This site asks an antibody to cover greasy and aromatic side chains on a set of strands while also satisfying the amides and carboxylates of the nearby loops. The target is a DUF1934 domain-containing protein from an unclassified Ligilactobacillus, possibly just one domain of it. All structures and binding effects here are model predictions, not experimental findings.

Target sequence: MAERGIPVNIHIETRHWQDGERDDLTQDVTGHYVQMGDTLYLRYDEQLDNQPPAVVTMRIKADGTVRLSRNHEELQMKLFFAANQRVEATYRTPYGLIPIDTETTNLNVAVNRTPLMGTVAIDYRLYTDGQPLGKYQIRLHFNA

Starting Fv: VH: QVQLVQSGAEVKKPGASVKVSCKASGYIFTFDSINWVRQAPGQGLEWMGLIYPRLRFTNYAQKLQGRVTMTTDTSTSTAYMELRSLRSDDTAVYYCARSDPYYTFDYWGQGTLVTVSS VL: DIQMTQSPSSLSASVGDRVTITCKASQNVTNLVGWYQQKPGKAPKRLIYSTSYLSSGVPSRFSGSGSGTEFTLTISNLQPEDFATYYCQQVHGGSVTFGQGTKLEIK

The two are predicted to dock like this:
């Protein structure tokens, strides 16, 4: 990494619905913010028991689209969020490449540079082989 | 407790098919992959393939492509392995095993002996 | 396919000994390497996951290490119940392979 960026506090709430069950996860982490032209990057580590941390990068473009990558050893997930679009994603596992699609049903981004802070709200569904995998929500807030 | 209970021993003739079942209990069946591993008499372990029920994903050992099908019935938490066009060198004990988040096999079925003879 | 070559293929040792079993991968693999113990007529039992982490209930005399292409299982202070066949296992890029096994016998 040539540049680490500006330290930020990141609050993340994720919600996942599957088979009538709801799972919620809340994280408060320290990460880094980098601005490259019209694109901003949020990067943070997700700590895992008895394993190296997973590295999460959220890339927010000026057009409002969002890319999320999560890398943990050979496990790699790359999701692309664009309002009202269904897009093929990448899900690489030690067992092989698993085809998944993302369908973005709600996407809201608000970022202020002075003071440095922002919010990201994403509602989406995942599909594999045309079949629903579940519904998901991300609610992210960051500040310097 | 996690348990994997397999169907009983089978005797088959060359050219036939066999379908071995593996009933899982004690965990959420759709969350983990089921792997199939066989062991010929006096030989080592040979991975045959896997199925991820939730992801609707299968991956088979290259040697067995075209001869093997792995399926699940999520309503009964049961995995199946079907091997077609049997040959005498398919005689083996067939195991199902659950992989954990570390991609190793933490729970194994008791094994199913399949004998292929004329 | 990635091949895992175990050495030695068989080994004689006495109670109290320290033994080392090595697996060599045909190309670099990740730390997603497991080790299994199998006794005659029984299913394999996982000893080690992620190269070096002990499964629940496995005695601390078992240890694992390695990276890249070479991985080892070490059994210190060998006990009568440790005489069995041992297998390494890797997963990488959709390929799951076992070593050919190492039979550990009482001297």

H: and L: mark the heavy and light chains, each numbered sequentially rather than by an antibody scheme. Unprefixed residues are the target's. At the start, both chains surround P94 and Y95, CDR-H2 reaches I98 and L133, and CDR-L3 hydrogen bonds to E74. The parent is always the best design so far.

The first mutant has R to D at position H:56, F to L at H:57 and F to R at H:105. It is predicted to bind less strongly than the parent. No reliable pose emerges. In the parent, H:R56 rests on T128 and Q131, H:F57 covers Y95, G96 and I98, and H:F105 grazes Y95. Lost aromatic surface or a charge near the Fv core could be responsible.

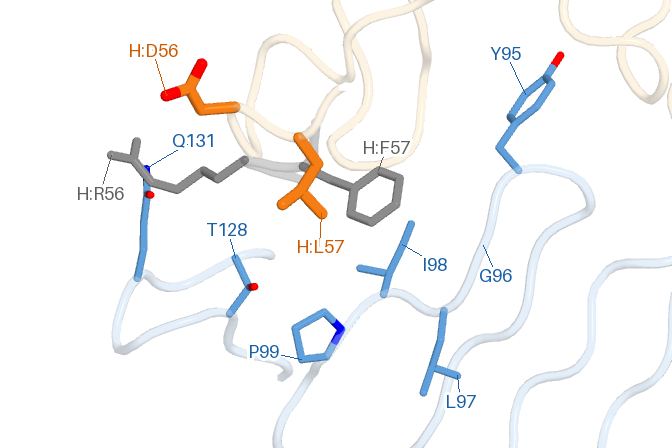
The changes R to D at H:56 and F to L at H:57 near target Y95, G96, I98, T128 and Q131, with old side chains gray, new ones orange and target residues blue. The close-ups each come from a single predicted structure, whose polar contacts are dashed; only those that persist from model to model count as bonds in the text.

For G to D at position L:93 with G to V at L:94, the predicted outcome is a large loss. The model cannot settle on a pose. Both glycines make backbone hydrogen bonds in the parent, to E74 and P94 respectively. Side chains may crowd that approach, and aspartate could repel E74.

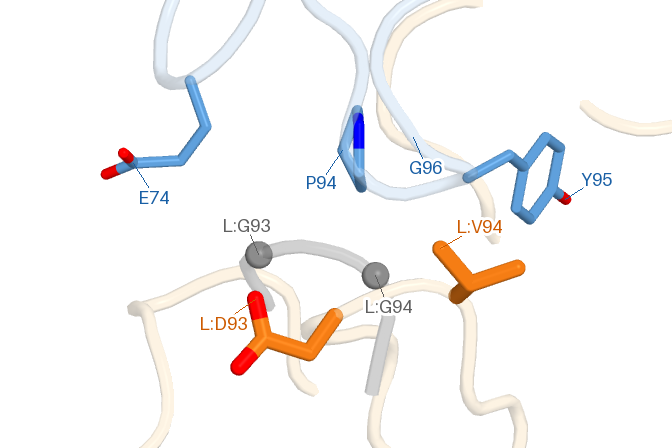
The changes G to D at L:93 and G to V at L:94 near target E74, P94 and Y95.

With Y to R at both positions H:102 and H:103, predicted affinity falls sharply. The parent's rings lie against Q51 and the P94–Y95 pair respectively, whereas the mutant has no dependable placement. Flexible cations may be poor substitutes for those flat surfaces.

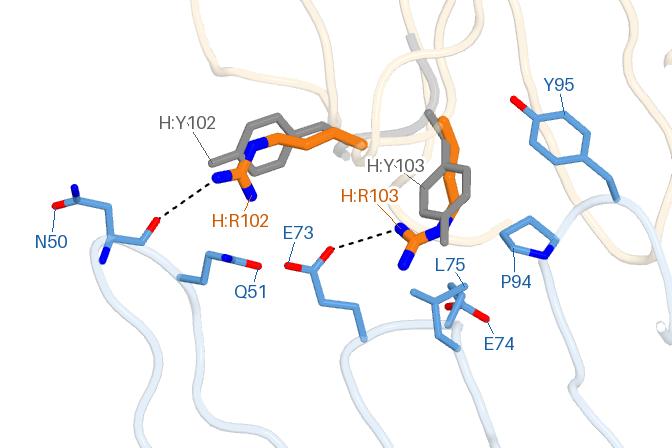
The Y to R changes at H:102 and H:103 near target Q51, P94 and Y95.

Next come F to G at position H:29 and L to F at H:55. A large enhancement of predicted binding follows. H:L55 touches I98 and L133 and bonds to T128 through its backbone, while H:F55 packs against all of these plus Y91 and I100. The ring plausibly fills this hydrophobic patch better. H:G29 only brushes Q18, where H:F29 had no steady contact, but the pose shifts: H:I28 and H:T30 gain hydrogen bonds to Q18, while H:N59 and H:S99 lose theirs to Y95. Either change could contribute, and both carry forward.

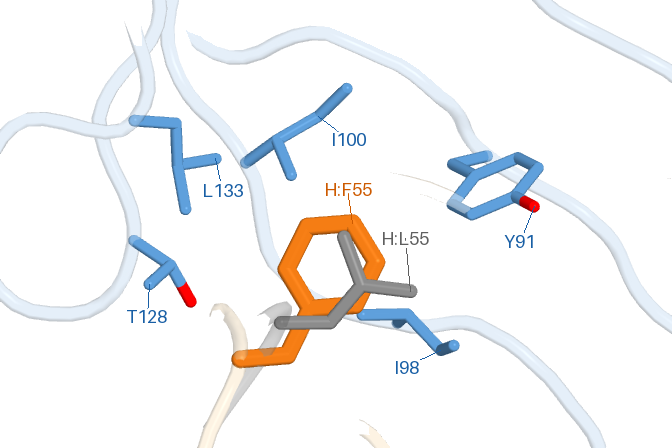
The L to F change at H:55 among target Y91, I98, I100, T128 and L133.

The mutant with Y to H at position H:27 and F to V at H:55 is predicted to bind far less strongly than this new parent. H:V55 keeps I98, T128 and L133 but falls short of Y91 and I100. H:H27 gives up the tyrosine's packing on Q18, and neighboring backbone bonds to Q18 also disappear.

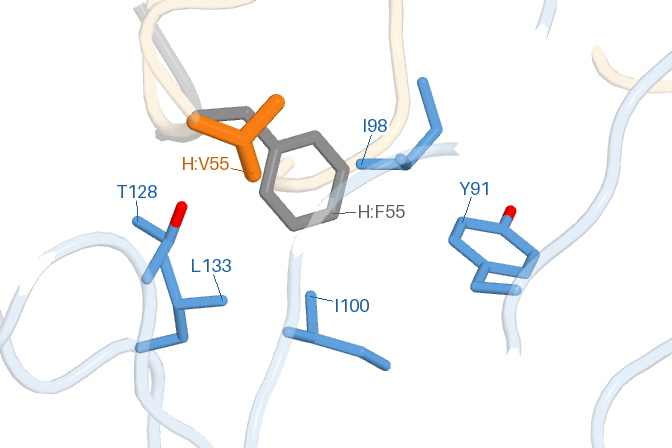
The F to V change at H:55 beside target Y91, I98, I100, T128 and L133.

Combining F to G at position H:55, Y to F at H:102 and L to F at L:54 gives a predicted loss. H:G55 all but leaves the hydrophobic patch. H:F102 keeps P52 but, lacking a hydroxyl, only packs against Q51 instead of bonding to it. L:F54 retains the backbone bond to N50. The emptied patch is a likely cost, though the drop is smaller than in the valine mutant, so side-chain size cannot be the whole story.

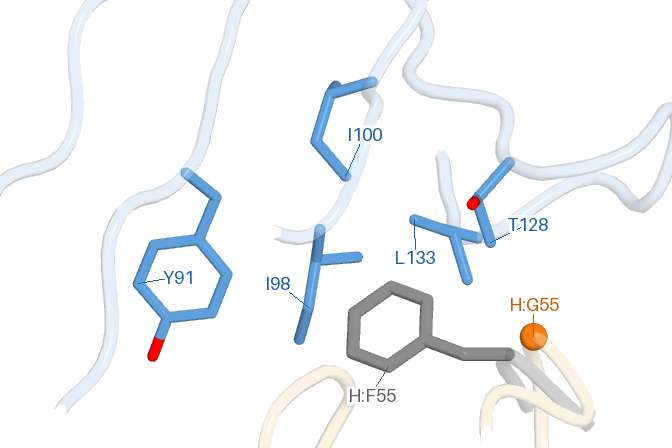
The F to G change at H:55 beside target Y91, I98, I100, T128 and L133.

With Y to R at position H:102 and G to D at L:93, predicted affinity falls. H:R102 touches Q51 but loses the tyrosine's hydrogen bond there and its packing on P52. L:D93 grazes P94 as the glycine does, and also brushes the like-charged E74. Either could hurt.

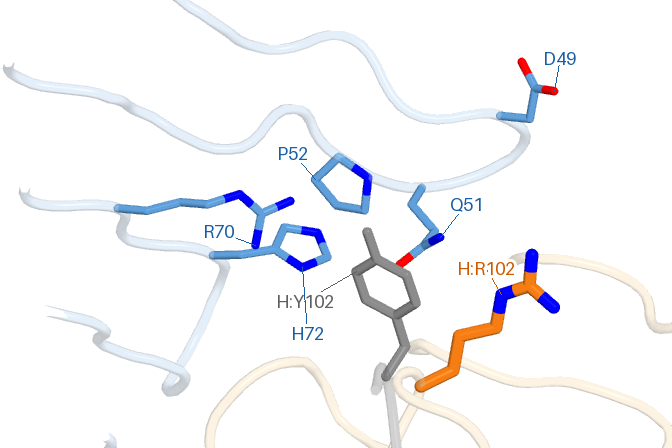
The Y to R change at H:102 near target Q51, P52, R70 and H72.

The binder next receives T to V at position H:30 and V to T at L:96. The model predicts enhanced binding. H:V30 gives up the hydroxyl's bonds to Q18 and the L133 backbone, but keeps its own backbone bond to Q18 and packs on both residues. L:T96 turns a glancing contact with Y95 into a hydrogen bond, and H:N59 regains the Y95 backbone. These swaps preserve shape and may match polarity better to each spot. Both join the parent.

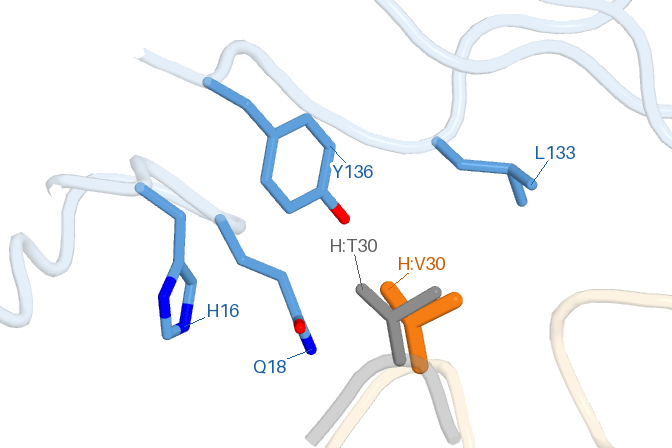
The T to V change at H:30 near target Q18 and L133.

A mutant carrying F to T at position H:31, R to K at H:54 and Y to G at H:102 is expected to bind far less strongly than the parent. H:T31 keeps Y91 but loses M77. H:K54 preserves the salt bridge with D19, but not arginine's bonds to the P132 and L133 backbone. H:G102 abandons Q51 and P52. With so much removed together, no single change can be blamed.

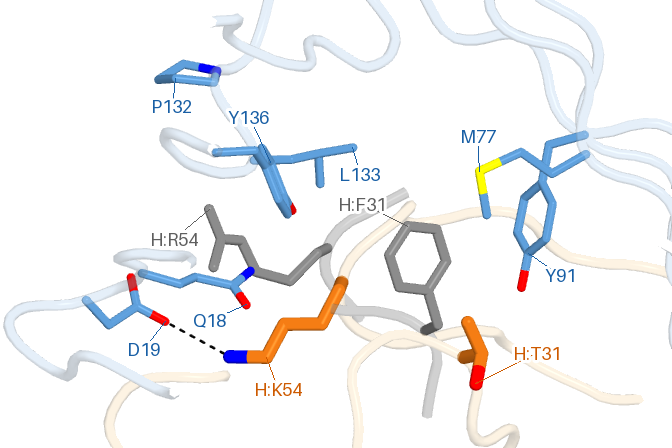
The changes F to T at H:31 and R to K at H:54 near target D19, M77, Y91, P132 and L133.

For R to F at position H:54 with T to G at L:30, the predicted outcome is a wash, and the parent stays. H:F54 forfeits the D19 salt bridge and the bonds to P132 and L133, while L:G30 barely reaches E73, where the threonine packs. New backbone bonds from L:N31 to E73 and L:G93 to E74 may compensate. The salt bridge appears dispensable here, perhaps because water competes well for such charges.

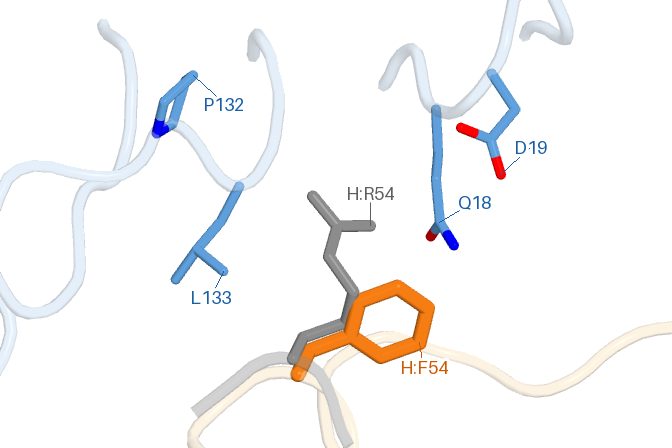
The R to F change at H:54 near target Q18, D19, P132 and L133.

With F to L at position H:31, Y to S at L:53 and V to P at L:91, predicted affinity drops steeply. No trustworthy pose remains. In the parent these positions cover, respectively, M77 and Y91, the N50–P52 loop, and P94 and Y95. The smaller side chains probably cover less, and proline may distort CDR-L3.

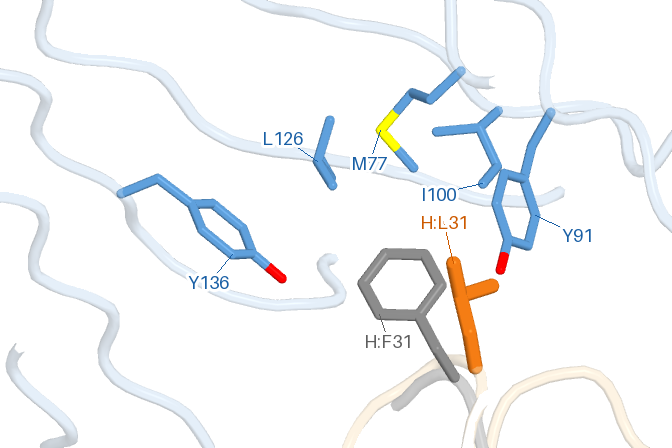
The F to L change at H:31 near target M77 and Y91.

The binder is then changed by Y to D at position H:103, L to I at L:32 and Y to H at L:49. Predicted binding improves. H:Y103 packs on L75, T93, P94 and Y95 and bonds to Y91, yet H:D103 has no steady contact. L:I32 keeps E73 but loses L75, and L:H49 preserves the hydrogen bonds to N50. Elsewhere, H:Y52 gains T93, H:F57 gains G96, and H:Y27 moves from Q18 to E21. The contacts do not really explain the gain. All three changes carry forward.

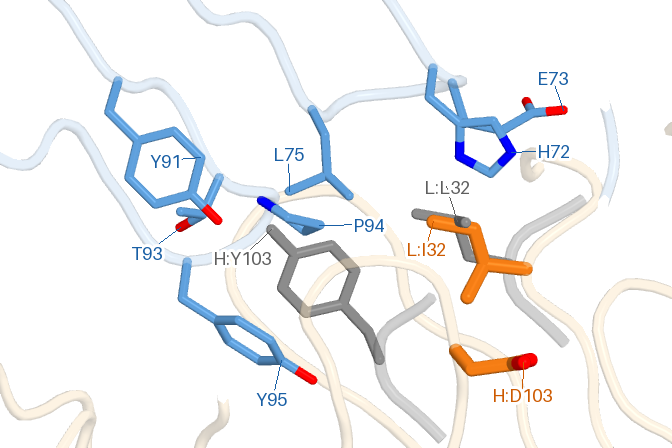
The changes Y to D at H:103 and L to I at L:32 near target E73, L75, Y91, T93, P94 and Y95.

The mutant with H to Y at position L:49 and V to I at L:91 is predicted to bind less strongly than the parent. The restored tyrosine keeps the N50 bonds and adds packing there, and L:I91 touches P94 and Y95 just as valine does. The extra bulk may fit poorly, but the contacts show no clear cause.

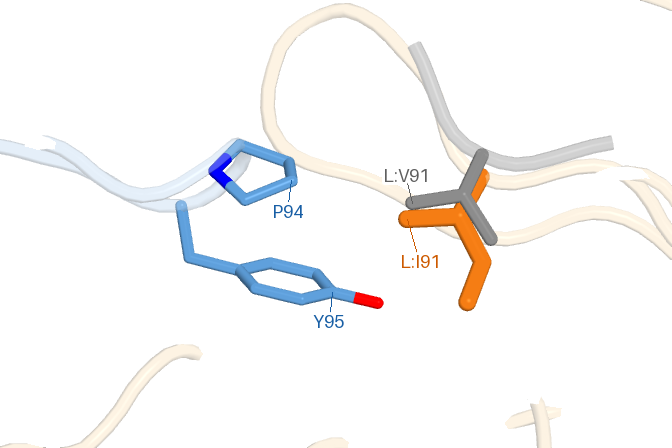
The V to I change at L:91 beside target P94 and Y95.

For F to W at position H:57, P to M at H:101 and Y to F at L:53, the computed result is a loss. H:W57 and L:F53 keep their predecessors' partners, while H:M101 reaches Q51 instead of grazing L75 and Y91. The bonds from H:Y102 to R70 and from L:H49 to the N50 side chain vanish. Replacing proline may loosen CDR-H3, and tryptophan's larger ring finds no new partner.

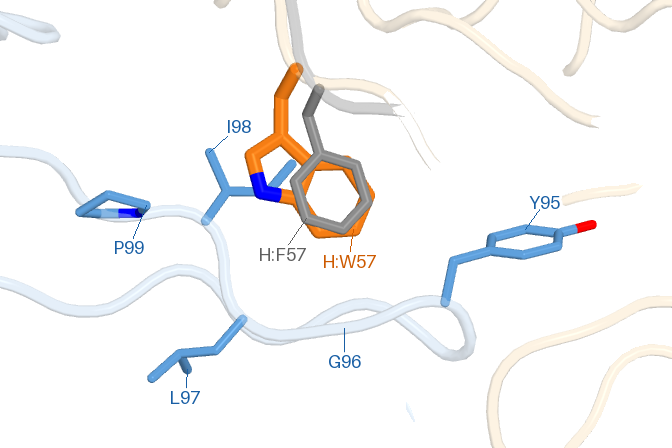
The F to W change at H:57 beside target Y95, G96 and I98.

With Y to F at position L:53 and G to Y at L:93, predicted affinity falls a long way. L:F53 still packs on N50, Q51 and P52, whereas L:Y93 loses glycine's backbone bond to E74 and only skims E74 and P94. That points toward L:93, although the missing hydroxyl at L:53 is never tested alone.

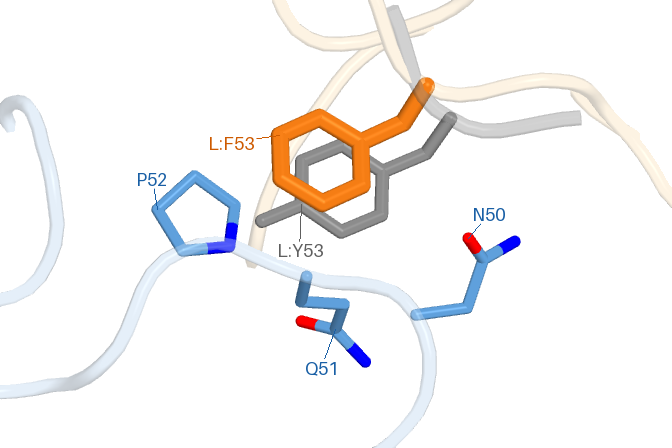
The Y to F change at L:53 beside target N50, Q51 and P52.

The binder is changed by Y to R at position H:27 and L to Y at H:50. Predicted binding is severely impaired. The model finds no convincing pose. In the parent, H:Y27 rests on E21 and H:L50 on Y95. Arginine looks reasonable beside a glutamate, but tyrosine at H:50 may crowd the space that Y95 occupies.

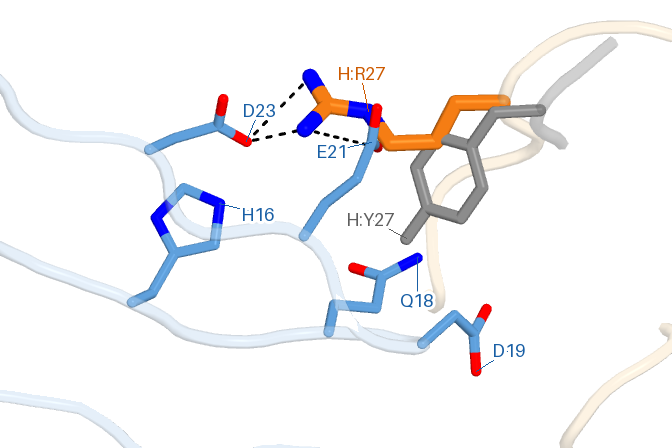
The Y to R change at H:27 near target Q18, D19, E21 and D23.

The best design overall is the parent formed when H:D103, L:I32 and L:H49 join the earlier H:G29, H:F55, H:V30 and L:T96. It is predicted to bind far better than the start, with a confidently modelled interface.

Final Fv: VH: QVQLVQSGAEVKKPGASVKVSCKASGYIGVFDSINWVRQAPGQGLEWMGLIYPRFRFTNYAQKLQGRVTMTTDTSTSTAYMELRSLRSDDTAVYYCARSDPYDTFDYWGQGTLVTVSS VL: DIQMTQSPSSLSASVGDRVTITCKASQNVTNIVGWYQQKPGKAPKRLIHSTSYLSSGVPSRFSGSGSGTEFTLTISNLQPEDFATYYCQQVHGGSTTFGQGTKLEIK

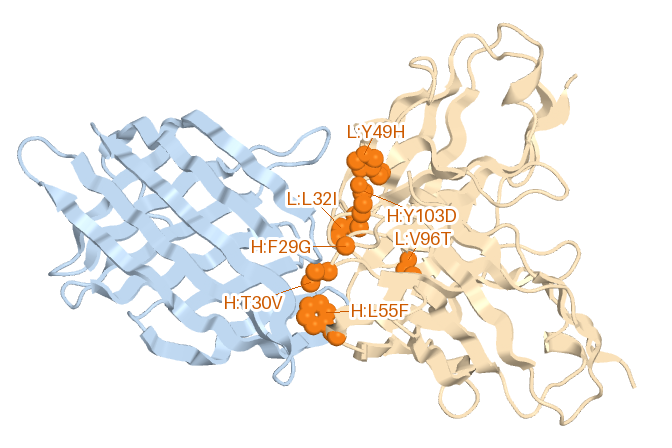
The whole final complex, with the target pale blue, the binder pale orange and side chains that differ from the start as orange spheres.

The predictions favor a binder that covers the target's hydrophobic strands with rings: phenylalanine at H:55 for Y91, I98, I100 and L133, at H:31 for M77 and Y91, and at H:57 for Y95, G96 and I98. Around P94 and Y95 they favor compact side chains, namely leucine at H:50, valine at L:91 and threonine at L:96. Glycines at L:93 and L:94 let the backbone bond to E74 and P94. At the polar edges, the preferred set is tyrosine at H:102 and L:53 near Q51, histidine at L:49 for N50, and valine at H:30 between Q18 and L133. The D19 salt bridge and the ring at H:103 look optional.

Since every mutant combines changes, these preferences remain inferences. On that basis, the predictions argue against shrinking H:55 or H:31, replacing H:Y102, adding side chains to the CDR-L3 glycines, and putting extra bulk around Y95.